Q: What is the target, and where is its site?

A: It is an HTH rpiR-type domain-containing protein from Mesorhizobium, possibly just one domain of it. The site is mostly helical, mixing hydrophobic side chains with many charged ones, especially arginines.

Q: The target sequence is: MKDAISATRPAIASSSGTASAACVPPSDLTALKQRLIGNSRALSKVVTRIARFALENPAEIAMSNGRKIANLLAVSPSSVTRFATALGFQNYAELRRFFQREVIKARQARN

The starting antibody Fv is: VH: DVQLQESGPSLVKPSQTLSLTCSVTGDSVSEDFWSWIRKFPGNRLEYMGFVDDEGNPYYNPSLKSRISITRDTSKNQYYLDLNSVTTEDTATYYCANNDLEYWGQGTLVTVSA VL: DIVLTQSPATLSVTPGNSVSLSCRASQSGGSSAHWYQQKSHESPRLLIKYSKILNSGIPSRFSGSGSGTDFTLSINSVETEDFGMYFCQQYYSLMITFGGGTKLEIK

Structure prediction before any mutation:
């Protein structure tokens, strides 16, 4: 089947010697931020824009499907998928569920 | 041209279940997240919950023990069931997509003996 | 558990004048504010999304600003069709929360 993986590759030498952070999704938002920093040179401008939106608006990600995010940011649906896979998620829905867990954790910590 | 239309009874007795249907045209129920919102007398809006594009429901914690949101993708409809209603559940009920851009017309449901 | 407080509760204005409506979140962690208009016997109408993005078909006299916990809807040169209720909204922790509303009425 068609794969768009040739446009994305691991680029950060600061990875701990594993070539693929994609084997395991980040455990929390801190780990997600660290992976984005570590991958920053490999990310397209479009994926970087999606990443910035997601970090600034985790509640929106938690409650929005990929089509809404793509339309809002004027990017292709495949770019939203690539954002998710670049972070080690199988697809956008898994990334969305990660954000759902994180916003619940953040609410509980504030209470 | 997404359109939503609520249907169901306008009068429900206390302790009964309020059941509403939202019929969607111009989009597929399987392709978006779909919500129920109500407006009480006095213009207070309350979000009740949504069902996502995989059929998983998410509820306002204040309603969690009484609410059910479901869908039927073959009929392009989704539903609200609110159990054990009281007069405090009297409100205009709206269906909407979850980004709240498309709303139904709203249906007034009165809970009265 | 987030509360959106809108002020003033009622705002009387002569058509042609400009107004600003306030929305304050009780705590951080919510989204940018979204703004809705609701006229008598109508459904809410999305005006502003993500604090400042005008929804399709909304007149440019509407604008939004703010971030964090403080948000503002501005209406430049109010027209008679603008009278009604205005609500702010945030996403917060798998919930949608609305403010209590501001009634914009003719002076």
């Amino acid at each position: 089947m068609k794969d768009a993986i040739s446009a994305t590759r691991p680029a950060i030498a600061s990875s701990s010697g594993t070539a693929s952070a994609a084997c395991v999704p980040p455990s929390d938002l801190t780990a997600l931020k660290q992976r984005l920093i570590g991958n920053s040179r490999a990310l397209s401008k479009v994926v970087t824009r999606i990443a910035r939106f997601a970090l600034e608006n985790p509640a929106e990600i938690a409650m929005s499907n990929g089509r809404k995010i793509a339309n809002l940011l004027a990017v292709s649906p495949s770019s939203v998928t690539r954002f998710a896979t670049a972070l080690g998620f199988q697809n956008y829905a898994e990334l969305r569920r990660f954000f759902q867990r994180e916003v619940i954790k953040a609410r509980q910590a504030r209470n | 041209d997404v359109q939503l239309q609520e249907s169901g009874p306008s009068l429900v007795k206390p302790s009964q279940t309020l059941s509403l249907t939202c019929s969607v045209t111009g989009d597929s129920v399987s392709e978006d997240f779909w919500s129920w919102i109500r407006k009480f007398p006095g213009n207070r809006l309350e979000y009740m919950g949504f069902v996502d594009d995989e059929g998983n429901p998410y509820y306002n914690p204040s309603l969690k023990s009484r609410i059910s949101i479901t869908r039927d993708t073959s009929k392009n409809q989704y539903y609200l069931d609110l159990n054990s209603v009281t007069t405090e559940d009297t409100a205009t009920y709206y269906c909407a997509n979850n980004d709240l851009e498309y709303w139904g017309q709203g249906t007034l449901v009165t809970v009265s003996a | 558990d987030i509360v959106l407080t809108q002020s003033p509760a009622t705002l009387s204005v002569t058509p042609g004048n400009s107004v600003s409506l306030s929305c304050r979140a009780s705590q951080s962690g919510g989204s940018s504010a979204h703004w809705y208009q609701q006229k008598s016997h109508e459904s809410p109408r999305l005006l502003i999304k993500y604090s400042k993005i005008l929804n399709s078909g909304i007149p440019s006299r509407f604008s939004g600003s703010g971030s964090g916990t403080d948000f503002t809807l501005s209406i430049n040169s109010v027209e008679t069709e603008d009278f009604g209720m205005y609500f702010c909204q945030q996403y917060y922790s798998l919930m949608i929360t609305f403010g209590g509303g501001t009634k914009l009425e003719i002076k």

How should I read the results?

A: All structures and outcomes are computed, and none is measured in an experiment. H: and L: mark the antibody's heavy and light chains, each numbered sequentially, while unprefixed residues belong to the target. Each design is made from and compared with the template, the best design so far.

Q: What does H:E31R do? This CDR-H1 glutamate hydrogen bonds to N65 and R67 through its backbone.

A: The design scores above the start and becomes the template. H:R31 keeps the backbone bond to N65 but brings a positive charge near R67, and H:D32 loses its salt bridge to R67. These contacts do not explain the gain.

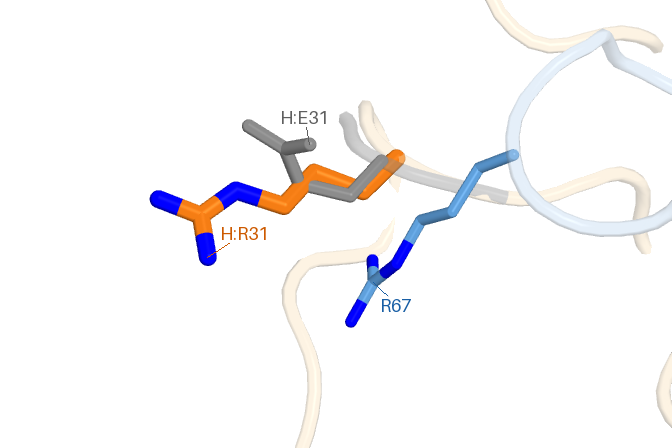
H:E31R beside R67, with the old side chain gray, the new one orange and target residues blue. These views use one predicted model apiece and draw its polar contacts as dashes; a bond that most other predictions lack is treated as absent in the text.

Q: What about H:D32Y with L:S93M? In the template, the CDR-H1 aspartate pairs with K68, and the CDR-L3 serine rests against R107.

A: This design is predicted to bind more weakly. H:Y32 only grazes N65 and R67, while L:M93 reaches V103, A106, R107 and R110. The lost salt bridge may outweigh the added packing, but the two effects cannot be separated.

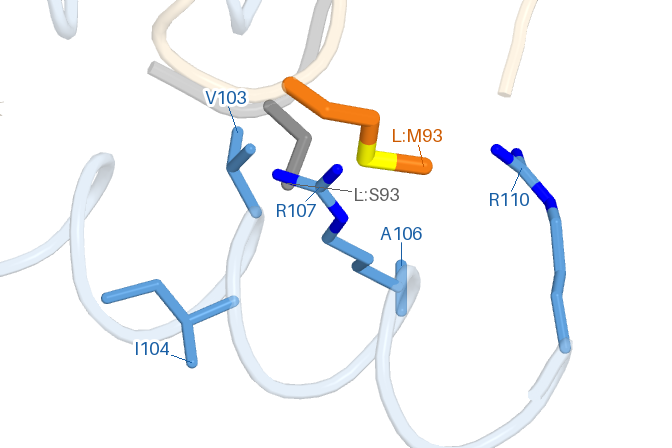
L:S93M with V103, I104, A106, R107 and R110.

Q: H:Y58, in CDR-H2, packs against Q100 and hydrogen bonds to it. How does H:Y58R fare?

A: It scores far below the template. The arginine leaves Q100 and just brushes I104. The H:D52 salt bridge to R96 and the L:Y91 contact with A59 also go, although L:S93 gains a hydrogen bond to R107 and L:L94 reaches M63. A flexible cation probably replaces the ring poorly on this arginine-rich helix.

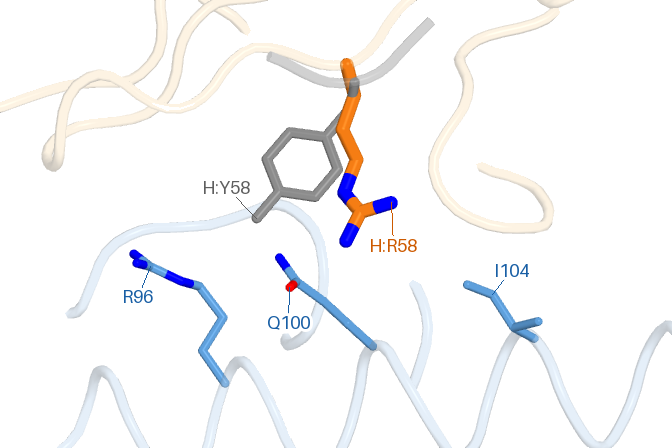
H:Y58R with R96, Q100 and I104.

Q: And H:D53L with L:S93Q? The CDR-H2 aspartate forms a salt bridge with R96, and the serine touches R107.

A: The design is expected to be a much weaker binder, with no reliable pose from which to read contacts. Leucine cannot pair with R96, a plausible cost, but either mutation could be responsible.

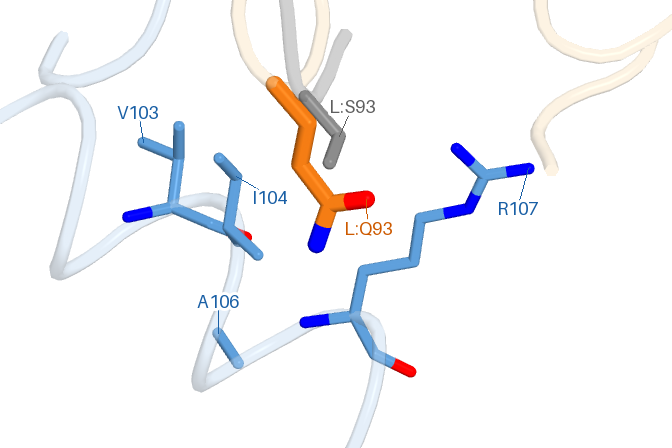
L:S93Q overlaid on the template's pose, with V103, I104, A106 and R107.

Q: H:N98, in CDR-H3, hydrogen bonds to the backbone of M63. What happens with H:N98T?

A: It scores about level with the template, which stays. Threonine makes only marginal contact with M63, so the hydrogen bond seems dispensable, at least when another small polar residue takes over.

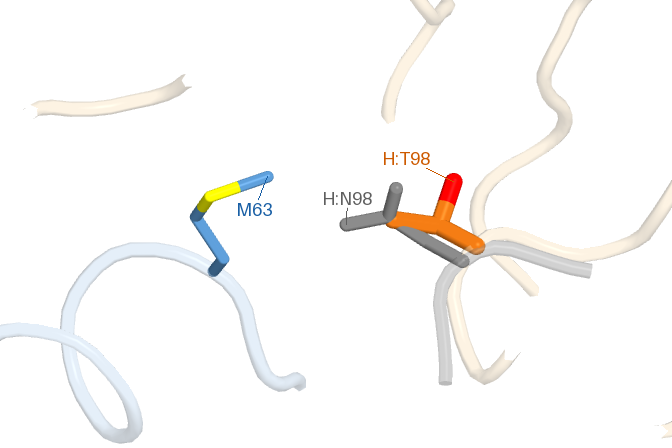
H:N98T beside M63.

Q: H:D52 is another CDR-H2 aspartate paired with R96. What is the effect of H:D52Y?

A: Binding is predicted to be far weaker, and the complex cannot be modelled with confidence. Tyrosine removes the charge facing R96 and adds a bulky ring, and either could disrupt the fit.

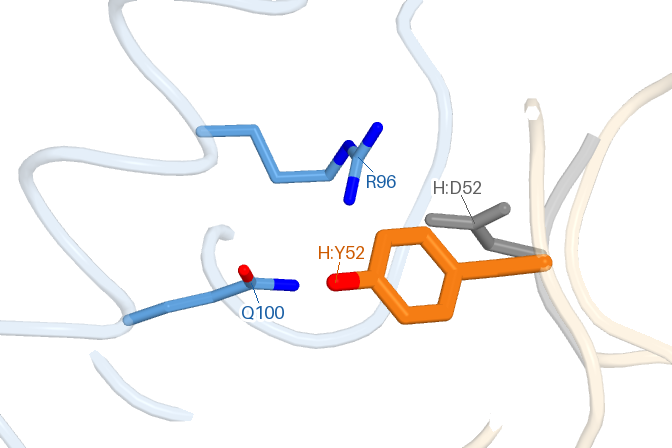
H:D52Y overlaid on the template's pose, with R96 and Q100.

Q: How about L:S31L, in CDR-L1, where the serine lies against E60 and hydrogen bonds to it?

A: The design is predicted to bind about as tightly as the template and is not adopted. Leucine packs against E56 instead, perhaps offsetting the lost contact with E60.

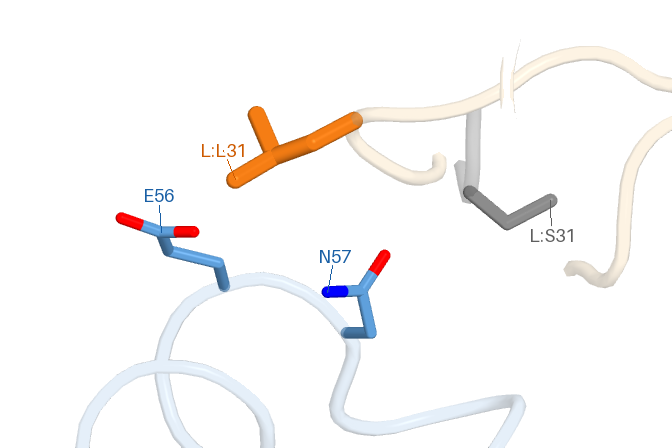
L:S31L with E56 and N57, the template overlaid on the new pose.

Q: What does H:N98L do at the asparagine that bonds to the M63 backbone?

A: It scores far below the template and yields no dependable pose. Since threonine is tolerated without that bond, the likelier problem is leucine's larger, wholly nonpolar side chain so near the target's backbone.

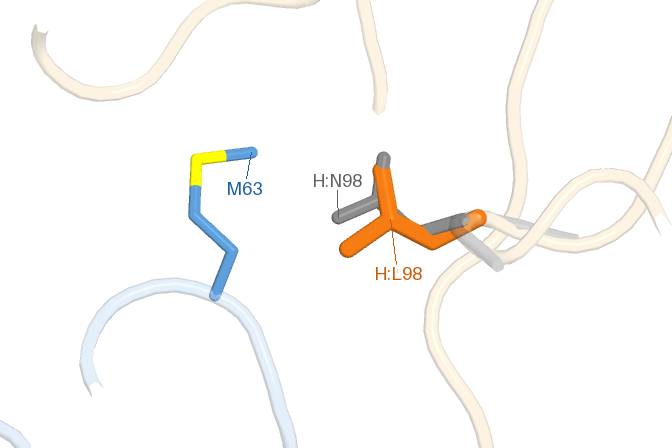
H:N98L beside M63.

Q: L:L94, in CDR-L3, nestles against A62, Q100, V103 and I104. What comes of L:L94Q?

A: A much weaker binder is expected, and its placement on the target is uncertain. This patch is largely hydrophobic, so a polar amide would probably shed water without finding enough hydrogen-bond partners.

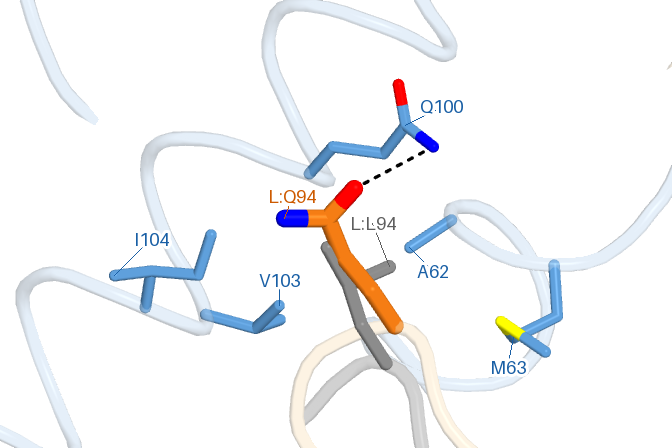
L:L94Q with A62, M63, Q100, V103 and I104.

Q: What about H:D53Y, replacing an aspartate that pairs with R96?

A: It is predicted to bind far more weakly, with no trustworthy pose. Both leucine and tyrosine are larger and uncharged, suggesting a preference for a small acid here, though only this design tests the position alone.

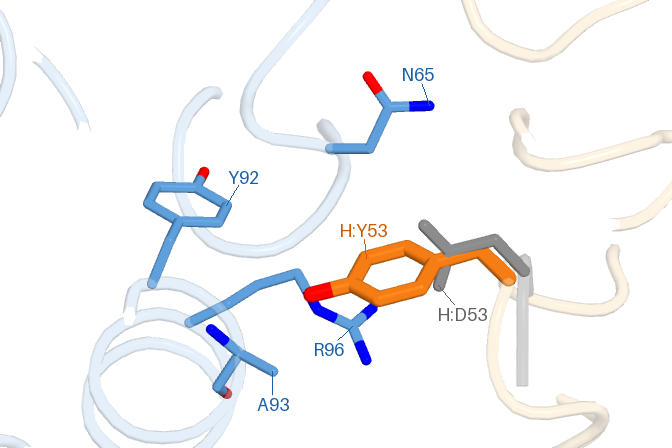
H:D53Y with the target's N65, Y92, A93 and R96.

Q: Suppose L:S31R is combined with L:Y91E. The serine bonds to E60, and the CDR-L3 tyrosine covers A59, E60 and M63.

A: Together they score far below the template, and no pose is convincing. Glutamate would remove aromatic packing and put a negative charge beside E60. That makes it the likelier cause, but the arginine may contribute.

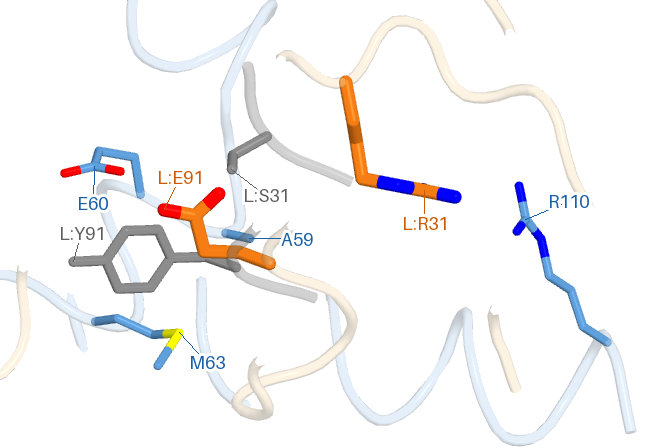
L:Y91E and L:S31R with A59, E60, M63 and R110.

Q: And H:F33Y with H:N97L? The CDR-H1 phenylalanine contacts M63, S64, N65 and R96, while the CDR-H3 asparagine hardly reaches K68.

A: This design is expected to be a weaker binder. H:Y33 keeps those contacts and adds a hydrogen bond to R96, H:L97 remains at the fringe of K68, and H:D32 regains its salt bridge to R67. The contacts do not account for the decline, and neither mutation can be singled out.

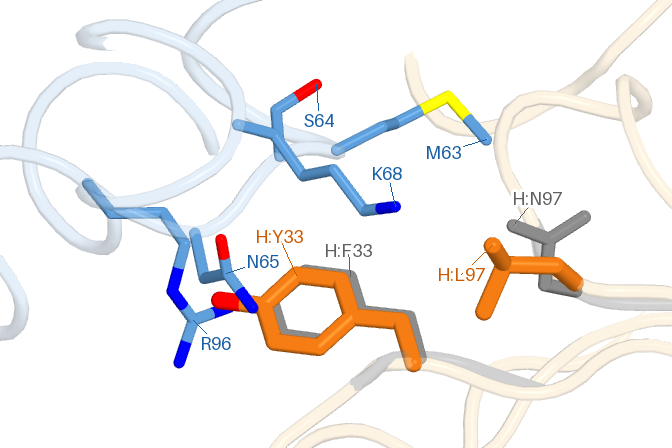
H:F33Y and H:N97L with M63, S64, N65, K68 and R96.

Q: L:I96, in CDR-L3, touches M63 only lightly. What does L:I96E do?

A: It scores far below the template. The glutamate's contact with M63 is just as light, so contacts alone say little. Possibly the charge is partly buried among the hydrophobic residues around the methionine.

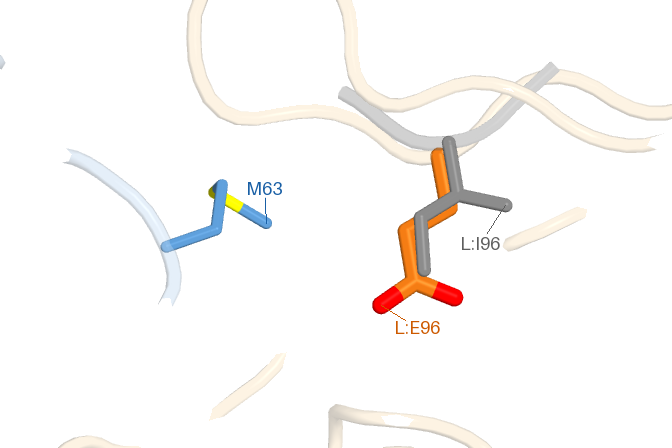
L:I96E beside M63.

Q: How does H:D32E fare with L:L94F? The aspartate pairs with K68, and the leucine sits against A62, Q100, V103 and I104.

A: The design is predicted to bind much more weakly, and its pose is unresolved. Both mutations keep the chemical class but add size. The ring may crowd the hydrophobic patch or the longer acid may sit badly, and this design cannot tell us which.

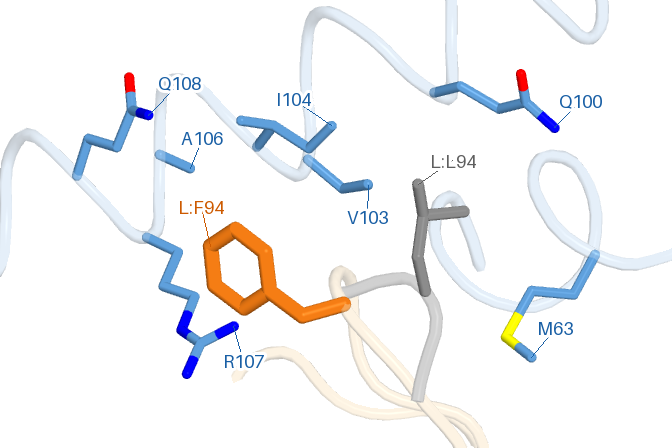
L:L94F overlaid on the template's pose, with M63, Q100, V103, I104, A106, R107 and Q108.

Q: H:D99, in CDR-H3, packs against K68 and forms a salt bridge with it. What about H:D99Q?

A: It is expected to be a stronger binder and becomes the template. Glutamine still lies along K68 and adds a hydrogen bond to S64. H:E101 now forms a salt bridge with K68, H:D32 packs against that lysine, and H:D53 bonds to N65, while L:S31 loses contact with E60. The likely benefit is a new polar contact, with neighboring acids still balancing K68.

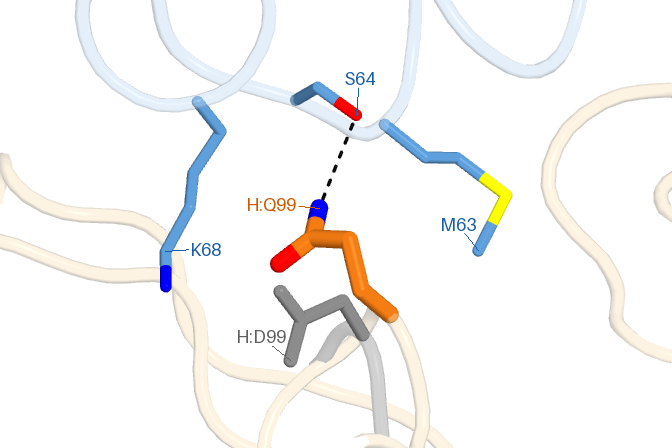
H:D99Q with M63, S64 and K68.

Q: H:P57, in CDR-H2, has no steady contact with the target. What does H:P57A change?

A: It scores about the same, so the template stands. Alanine also stays clear of the target, and the loop apparently does not need proline's rigidity.

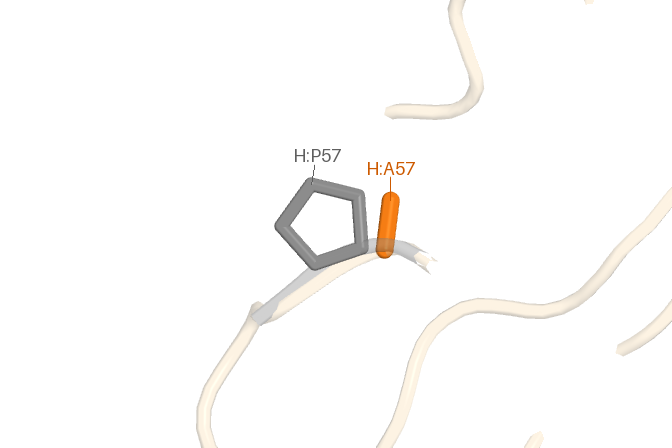
H:P57A, with no target residue close enough to be drawn.

Q: What about L:S28G with L:G30L, in CDR-L1? The serine's backbone hydrogen bonds to R110, and the glycine makes no consistent contact.

A: The design is predicted to bind more tightly and becomes the template. L:G28 only skims R110, L:L30 lightly touches E56, P58 and R110, and L:H34 loses a hydrogen bond to E60. Such sparse contacts do not explain the gain. Moving the glycine may reshape the loop, but neither mutation is tested alone.

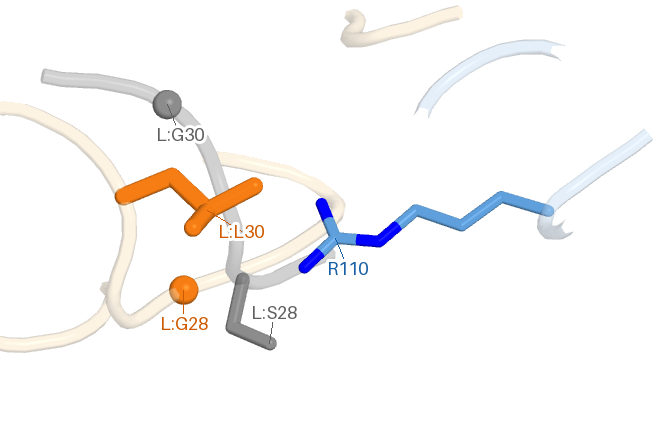
L:G30L and L:S28G with R110, the previous template overlaid on the new pose.

Q: Which design is best overall?

A: The one carrying H:E31R, H:D99Q, L:S28G and L:G30L. It scores far above the start, and its interface is predicted with confidence.

Its sequence is: VH: DVQLQESGPSLVKPSQTLSLTCSVTGDSVSRDFWSWIRKFPGNRLEYMGFVDDEGNPYYNPSLKSRISITRDTSKNQYYLDLNSVTTEDTATYYCANNQLEYWGQGTLVTVSA VL: DIVLTQSPATLSVTPGNSVSLSCRASQGGLSSAHWYQQKSHESPRLLIKYSKILNSGIPSRFSGSGSGTDFTLSINSVETEDFGMYFCQQYYSLMITFGGGTKLEIK

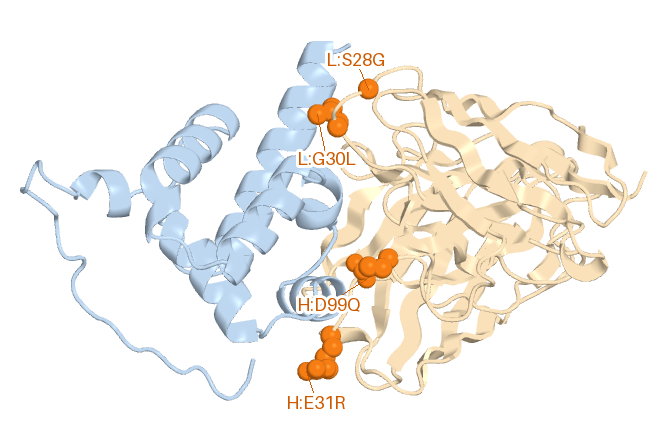
The final complex, with the target pale blue, the binder pale orange and side chains that differ from the start as orange spheres.

Q: What does this target want from a binder?

A: The predictions favor a hydrophobic center around M63, formed by H:F33, H:Y47, H:F50, L:Y91 and L:I96. Beside it, they favor leucine at L:94 against A62, V103 and I104, and tyrosine at H:58 against Q100. L:Y50 covers F53, N57, E60 and L72.

Around this center, acids meet the target's positive charges: H:D27 pairs with R67, H:D32 and H:E101 with K68, and L:D1 with R107. Aspartate is favored over tyrosine at H:52 and H:53, even though their salt bridges to R96 are absent from the final model. Charge matching is not the whole story, since arginine at H:31 and glutamine at H:99 both score above the acids they replace. A small polar residue suits H:98, while H:57 and the CDR-L1 edge leave room for variation.

The predictions argue against glutamine at L:94, glutamate at L:96, arginine at H:58, and bulky uncharged side chains at H:52, H:53 or H:98.